A glutamine at the end of a helix, just before a proline-containing loop, marked the site on ComF operon protein 2 from bacterium 1XD42-8: all three CDR loops of the starting nanobody touched it. Every structure, gain and loss described here was a computational estimate, not a measurement.

Target sequence: MRPYRNVMELLVEQQLDAMAPTLHCCMCPICRNDVIAYALNQLPPHYVVSDQGELYLKVMALDSQPATDLITAITLAVRVVSAKPRHPAQPPLTPPQAAFASDLPPTI

Starting nanobody: QVQLVESGGGLVQAEGSLRLSCLVSGDIDVLPNIGWYRQAPGKQREFVARIYLFGQTEYADSVRGRFTISKDNSKKTLYLQMGSLQPEDTAVYYCRLRDYDSYWGQGTQVTVSS

This is the structural model for those sequences.
């Protein structure tokens, strides 16, 4: 862990992960990184060196305008990335069936 | 694909003014983080000003108070209003757009005579 960090990285990652179940888009590592990078480039950075500074910024992000800006930046990022994904034309993120042994046949 | 075309450069006397434009073309609805950089002969390219998606602006110390950055989303155009120009402002000015990567224009020459 670096002695300093941009708290917006944590906020964007956490917000994207919270939104992901309701998003209809590719969340492979390439697309996820592109969405995060897009969103971060739209939001001024907030660097901190302490856990207290990080907590303060996380609390500030609960205000309605910063929260709305964060969600809007992520929503635009998803739209841009989904229109022109950089990965090869591949199927969705869902991995092969064997990892979900409950009702899935092992050979699919 | 996104393309950036700068215009509005030229020759101007010291203390004069110029307005640069950067037209963004391609499949883009709202201008993301976009700004101006400049490169004088023999020097590294340096930051001048940027405007974020939500309208926040940042300026290099050397131009703060003299230059104003703005954008028009409906025209997909970024502007730089340059006032109180000095010979040290002589450079090629580049437009830079940042989505998840970077796009650069080809630049427009600004020359400030003493």
């Amino acid at each position: 862990m670096r002695p300093y960090r941009n708290v917006m990285e944590l906020l964007v990652e956490q917000q994207l992960d919270a939104m992901a179940p309701t998003l209809h888009c590719c969340m492979c590592p390439i697309c996820r990184n592109d969405v995060i990078a897009y969103a971060l480039n739209q939001l001024p950075p907030h660097y901190v060196v302490s856990d207290q500074g990080e907590l303060y910024l996380k609390v500030m992000a609960l205000d309605s305008q910063p929260a709305t800006d964060l969600i809007t930046a992520i929503t635009l990022a998803v739209r841009v990335v989904s229109a022109k994904p950089r990965h090869p034309a591949q199927p969705p993120l869902t991995p092969p069936q064997a990892a979900f042994a409950s009702d899935l046949p092992p050979t699919i | 694909q996104v393309q950036l075309v700068e215009s509005g450069g030229g020759l101007v006397q010291a203390e004069g003014s110029l307005r640069l434009s950067c037209l963004v073309s391609g499949d883009i609805d709202v201008l993301p983080n976009i700004g101006w950089y400049r490169q004088a002969p023999g020097k590294q390219r340096e930051f001048v000003a940027r405007i974020y998606l939500f309208g926040q602006t940042e300026y290099a110390d050397s131009v703060r108070g003299r230059f104003t950055i703005s954008k028009d989303n409906s025209k997909k155009t970024l502007y730089l209003q340059m006032g109180s120009l000095q010979p040290e402002d002589t450079a090629v000015y580049y437009c830079r757009l940042r989505d998840y990567d970077s796009y650069w224009g080809q630049g427009t020459q600004v020359t400030v005579s003493s």

Residues were numbered sequentially along each chain, without an antibody scheme. That glutamine, target Gln42, shared its helix with Asp34, Ala37, Tyr38 and Asn41. The Leu43–Pro45 loop and a second helical stretch, from Asp69 to Val80, completed the site. All substitutions were in the binder. Each mutant was built on and compared with the reference, meaning the best design so far, initially the starting nanobody.

The mutant p.Pro32Phe + p.Phe54Ile gave a large predicted loss. In the reference, binder Pro32 in CDR1 only grazed target Tyr38 and Gln42, while binder Phe54 in CDR2 lay against target Leu43, Asp69, Thr72 and Ala73. The mutant could not be placed reliably on the target, so the effects of added bulk at 32 and a branched side chain at 54 remained unresolved.

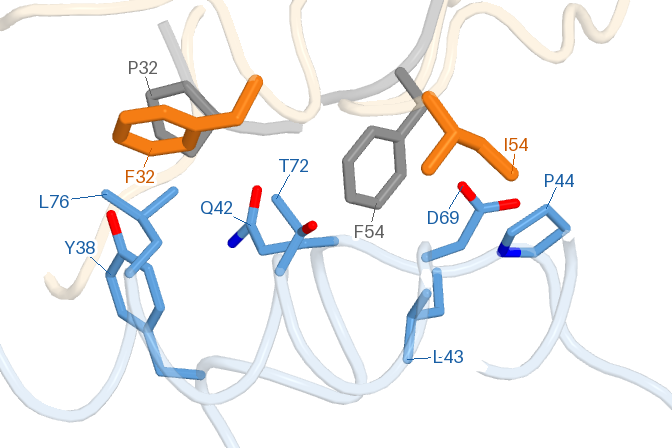
Close-up of p.Pro32Phe + p.Phe54Ile, with old side chains in gray, new ones in orange and target residues, including Tyr38, Gln42, Leu43 and Asp69, in blue. Throughout, dashed lines are the polar contacts of just the one model drawn; the text counts only contacts that most of the models share.

With p.Pro32Ser + p.Arg98Leu, predicted binding was reduced. Binder Arg98 in CDR3 had rested against target Asn41 and hydrogen-bonded to it, while its backbone bonded to target Gln42. Leucine has no hydrogen-bonding side chain, and serine restrains a loop less than proline, but no dependable model showed whether either mattered.

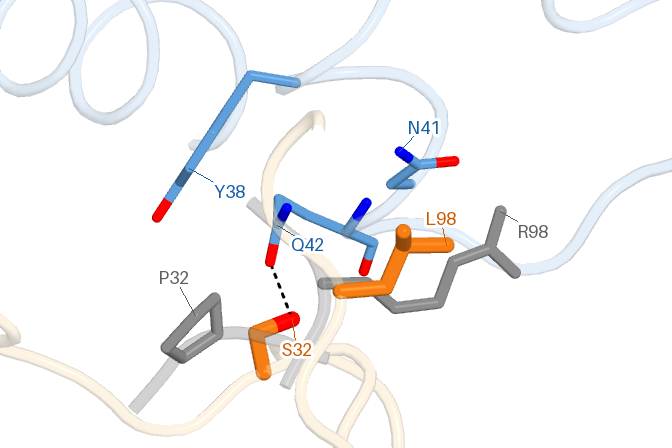
The substitutions p.Pro32Ser + p.Arg98Leu beside target Tyr38, Asn41 and Gln42.

Predicted binding was sharply reduced by p.Pro32Asp + p.Phe54Leu. The pair put a negative charge in place of the CDR1 proline and removed the aromatic ring that had reached from the target's loop to its second helix. The new contacts were uncertain, and the loss could not be assigned to either substitution.

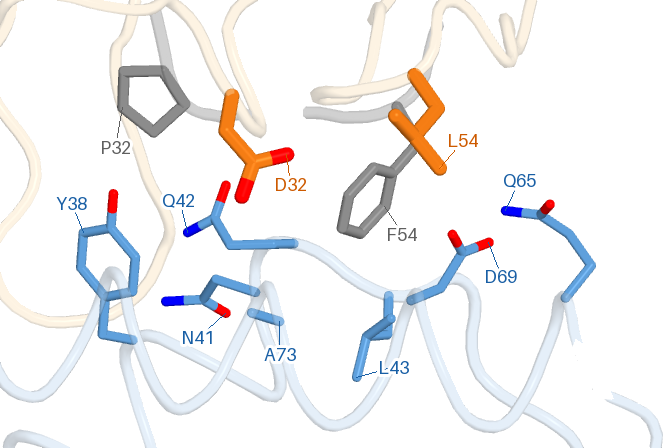
The p.Pro32Asp + p.Phe54Leu mutant laid onto the reference pose, with target Tyr38, Gln42, Leu43, Asp69 and Ala73.

Combining p.Pro32Phe + p.Arg98Ser led to a predicted loss. Serine is much shorter than the arginine that had reached target Asn41, and phenylalanine much larger than the proline near target Tyr38. Lost contact and crowding were both plausible, although no trustworthy complex emerged to support either.

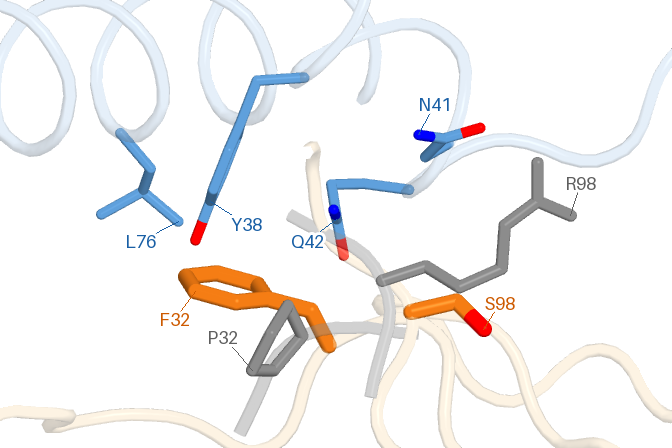
Target Tyr38, Asn41, Gln42 and Leu76 around p.Pro32Phe + p.Arg98Ser.

A large predicted loss followed p.Pro32Ser + p.Asn33Tyr. Binder Asn33 in CDR1 had hydrogen-bonded to the backbone of target Asn41 and, through its own backbone, to target Gln42. A tyrosine ring would probably struggle to match the close approach of that small amide, but this was only an inference, since the mutant's placement was unclear.

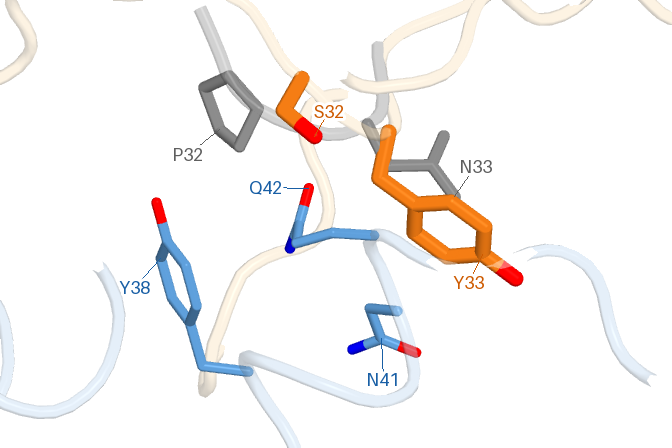
The p.Pro32Ser + p.Asn33Tyr mutant superimposed on the reference pose, near target Tyr38, Asn41 and Gln42.

For p.Phe54Gly + p.Arg98Asn, predicted binding was reduced. Glycine removed the side chain that had covered target Leu43, Asp69, Thr72 and Ala73, and asparagine offered a shorter, uncharged partner to target Asn41. Less buried surface was a possible cause, though the binding geometry stayed in doubt.

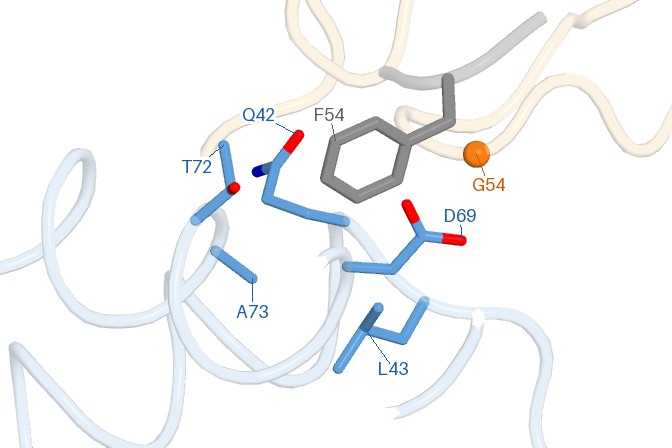
The p.Phe54Gly substitution with target Gln42, Leu43, Asp69, Thr72 and Ala73.

The CDR2 pair p.Tyr52Phe + p.Gln56Arg produced a predicted loss. Binder Tyr52 had lain across target Gln42, Leu43 and Pro44, with binder Gln56 also touching that proline. The mutant lacked the tyrosine hydroxyl and carried a new positive charge nearby, but its contacts were too uncertain to explain the result.

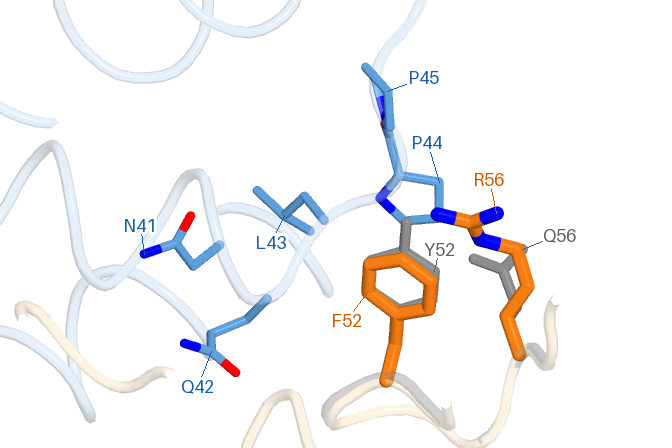
The p.Tyr52Phe + p.Gln56Arg mutant overlaid on the reference pose, along target Asn41 to Pro45.

The CDR3 pair p.Asp99Glu + p.Tyr100Leu produced a large predicted gain and became the reference. Like the aspartate before it, binder Glu99 leaned on target Tyr38 and bonded through its backbone to target Asn41. It also formed a hydrogen bond to Tyr38, plausibly because the extra methylene brought its carboxylate within reach. Binder Leu100 kept the tyrosine's contacts with target Asp34, Ala37 and Tyr38 but gave up those with Val81 and Arg86, suggesting that a compact hydrophobic group was enough for this helix face. Elsewhere, binder Leu53 gained a backbone-to-backbone hydrogen bond with target Gln42. Neither substitution could be credited alone.

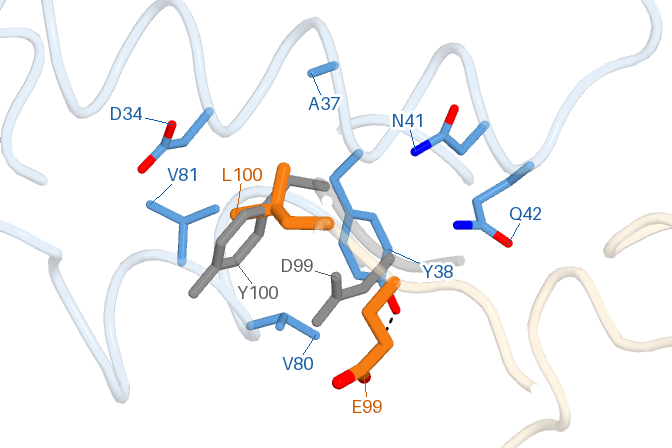
Close-up of p.Asp99Glu + p.Tyr100Leu against target Asp34, Ala37, Tyr38 and Asn41.

On that background, p.Leu53Gln + p.Asp101Glu improved predicted binding, and both were carried forward. In CDR2, binder Leu53 had touched target Gln42, Ala73 and Leu76. The more polar Gln53 kept only the packing and backbone bond with Gln42, while binder Val30 in CDR1 now settled against target Leu76. Binder position 101 in CDR3 made no lasting target contact as either acid. A better seating of CDR1 may have helped, but the contacts did not clearly account for the gain.

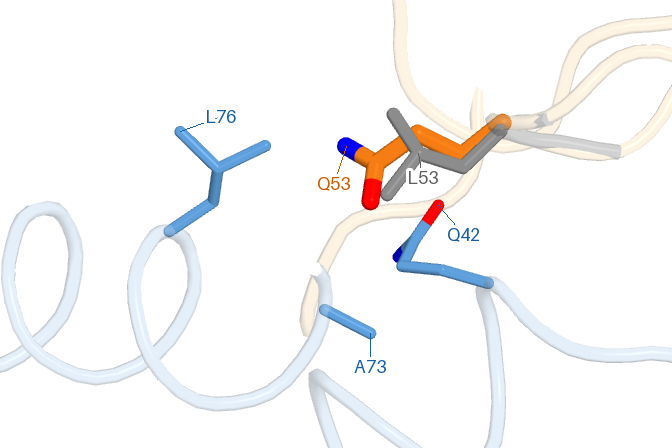
The p.Leu53Gln substitution with target Gln42, Ala73 and Leu76, the previous binder laid onto the new pose.

With p.Phe54Trp + p.Arg98Gly, predicted binding was greatly reduced. Tryptophan needed more room than the phenylalanine beside target Leu43 and Ala73. Glycine removed the side chain resting on target Asn41 and may have loosened the CDR3 backbone that bonded to target Gln42. Without a reliable model of the complex, both explanations stayed tentative.

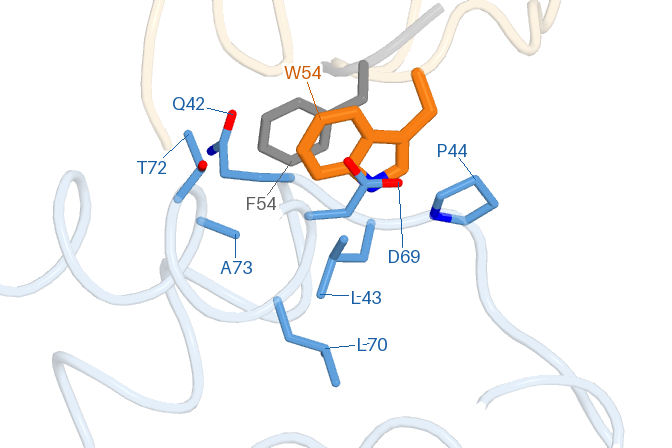
Target Leu43, Asp69, Leu70, Thr72 and Ala73 around p.Phe54Trp.

At the same positions, p.Phe54Leu + p.Arg98Leu gave a predicted gain and became the reference. Binder Leu54 still met target Asp69 and Thr72 but no longer Leu43 or Ala73. Binder Leu98 preserved the packing against target Asn41 and the backbone bond to target Gln42. The arginine's hydrogen bond to Asn41 had already disappeared from the reference, so an aliphatic side chain may have supplied all that was needed. Binder Gln53 picked up contact with target Leu76 and lost its backbone bond to Gln42.

These exchanges offered no obvious cause for the gain. Each leucine had earlier appeared in a losing mutant alongside a replacement of binder Pro32, which cast suspicion on removing the proline, although the background had also changed since then.

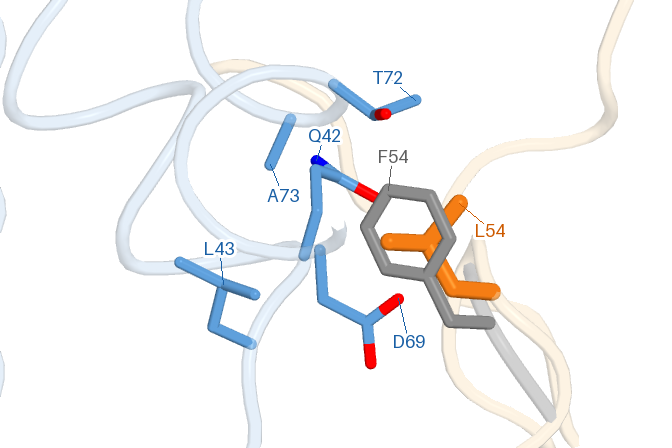
The p.Phe54Leu substitution beside target Gln42, Leu43, Asp69, Thr72 and Ala73.

The mutant p.Tyr52Phe + p.Leu100Lys showed a large predicted loss. Binder Phe52 stayed on target Leu43 and Pro44 but lost touch with Gln42. Binder Lys100 formed a salt bridge with target Asp34 and still met Tyr38, yet it left Ala37 and brought its positive charge close to target Arg86. The hydrogen bond from binder Glu99 to target Tyr38 also vanished. Lost contacts and charge repulsion may together have outweighed the new salt bridge.

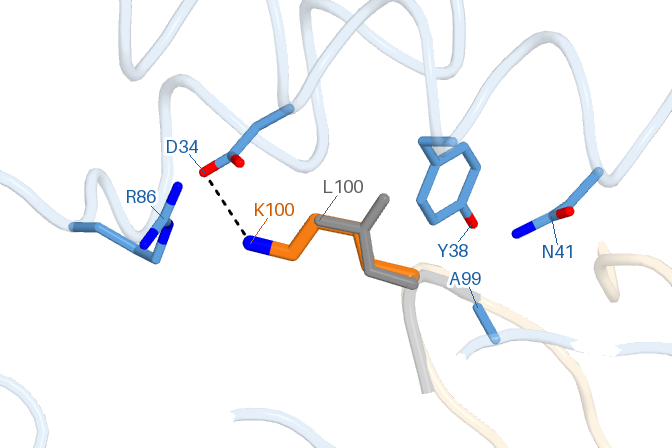
The p.Leu100Lys substitution with target Asp34, Tyr38, Asn41 and Arg86, the previous binder superimposed on the new pose.

Introducing p.Asn33His + p.Glu99Pro strongly reduced predicted binding. Both original residues had hydrogen-bonded to the target's first helix, binder Asn33 at Asn41 and Gln42, and binder Glu99 at Tyr38 and Asn41. Histidine is bulkier than asparagine, and proline has neither a carboxylate nor a backbone NH. Disruption of this network seemed likely, though the mutant found no well-defined position on the target.

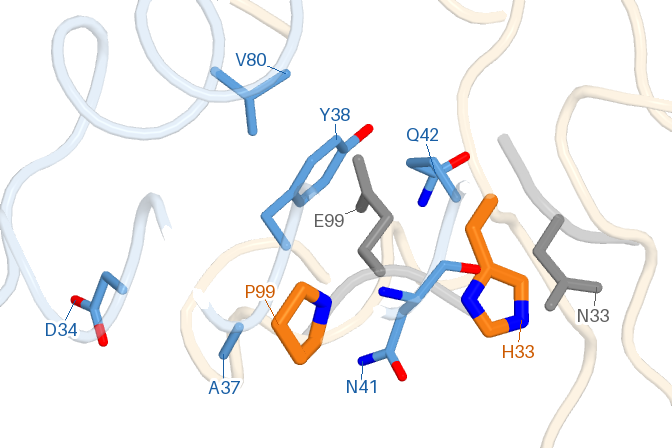
Close-up of p.Asn33His + p.Glu99Pro with target Ala37, Tyr38, Asn41 and Gln42.

For p.Tyr52Phe + p.Leu98Tyr, the result was a large predicted loss. Binder Phe52 again lacked the contact with target Gln42, hinting that the hydroxyl helped maintain it. Binder Tyr98 kept its backbone bond to Gln42 but no longer rested on target Asn41. Binder Asn33 gained packing against Gln42, while the bond between binder Glu99 and target Tyr38 was lost once more. Suspicion fell on the recurring p.Tyr52Phe, but it was never tested alone.

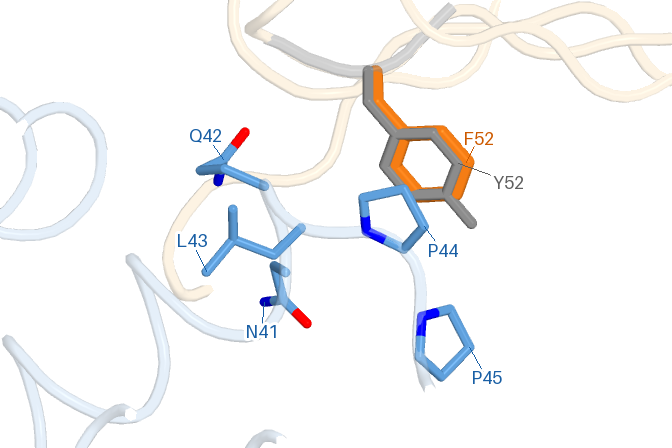
The p.Tyr52Phe substitution next to target Asn41, Gln42, Leu43, Pro44 and Pro45.

Predicted binding was greatly reduced with p.Pro32Tyr + p.Glu58Trp. Binder Pro32 had only brushed target Tyr38 and Gln42, and binder Glu58 in CDR2 had no persistent target partner. Those contacts explained little, and the mutant's own could not be established. The proline may have mattered by shaping CDR1 next to binder Asn33.

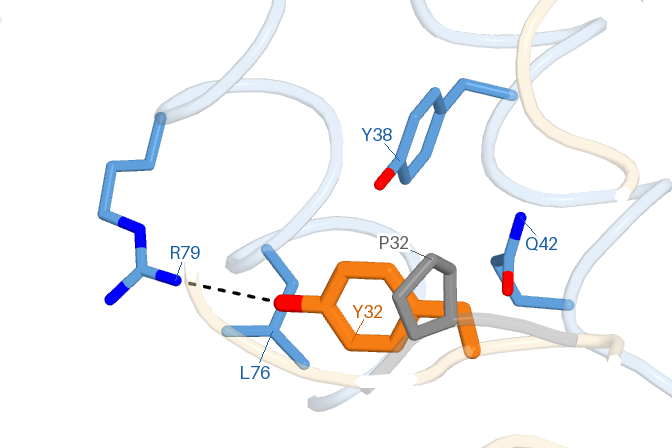
Target Tyr38, Gln42, Leu76 and Arg79 around p.Pro32Tyr.

The pair p.Leu54Gly + p.Glu58Ile brought a large predicted loss. Where binder Leu54 had pressed against target Asp69 and Thr72, glycine merely skimmed Gln42 and Asp69. Binder position 58 still had no consistent target contact. Lost packing at 54 was the simplest reading, though an indirect effect of the isoleucine could not be excluded.

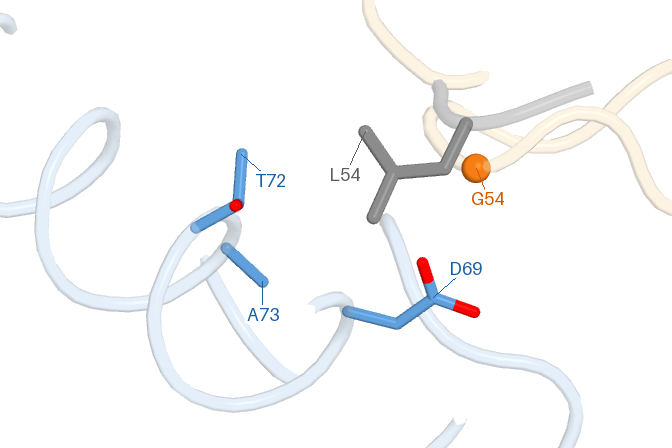
The p.Leu54Gly substitution facing target Asp69, Thr72 and Ala73.

The best design overall carried p.Leu53Gln + p.Phe54Leu + p.Arg98Leu + p.Asp99Glu + p.Tyr100Leu + p.Asp101Glu, a large predicted gain over the starting nanobody. Its interface was modelled with confidence and also included a salt bridge between binder Asp29 and target Arg79.

Final sequence: QVQLVESGGGLVQAEGSLRLSCLVSGDIDVLPNIGWYRQAPGKQREFVARIYQLGQTEYADSVRGRFTISKDNSKKTLYLQMGSLQPEDTAVYYCRLLELESYWGQGTQVTVSS

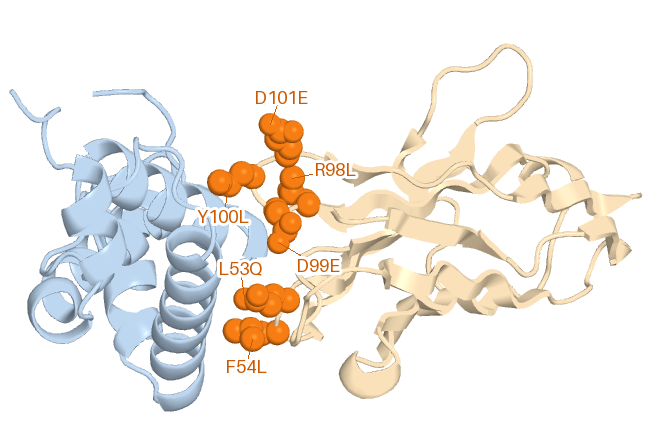
The whole final complex, with the target in pale blue, the binder in pale orange and side chains that differ from the start as orange spheres.

Taken together, the predictions favored a binder that hydrogen-bonded to target Tyr38, Asn41 and Gln42 and surrounded those bonds with moderately sized packing groups. On the binder, that meant a small amide at 33, a glutamate long enough to bond to target Tyr38 at 99, and leucines at 98 and 100 against the same helix. Binder Tyr52 and Gln56 covered the adjoining loop. Along the second helix, the favored arrangement set binder Leu54 against target Asp69 and Thr72, binder Val30 and Gln53 against target Leu76, and an acid at binder position 29 opposite target Arg79.

The predictions disfavored mutants that replaced binder Pro32 or Asn33, removed the Tyr52 hydroxyl, or put glycine at 54, a very small or aromatic residue at 98, proline at 99 or lysine at 100. Because substitutions always came in pairs, each preference remained an inference, best supported where it recurred with different partners, as it did for keeping Pro32 and Tyr52.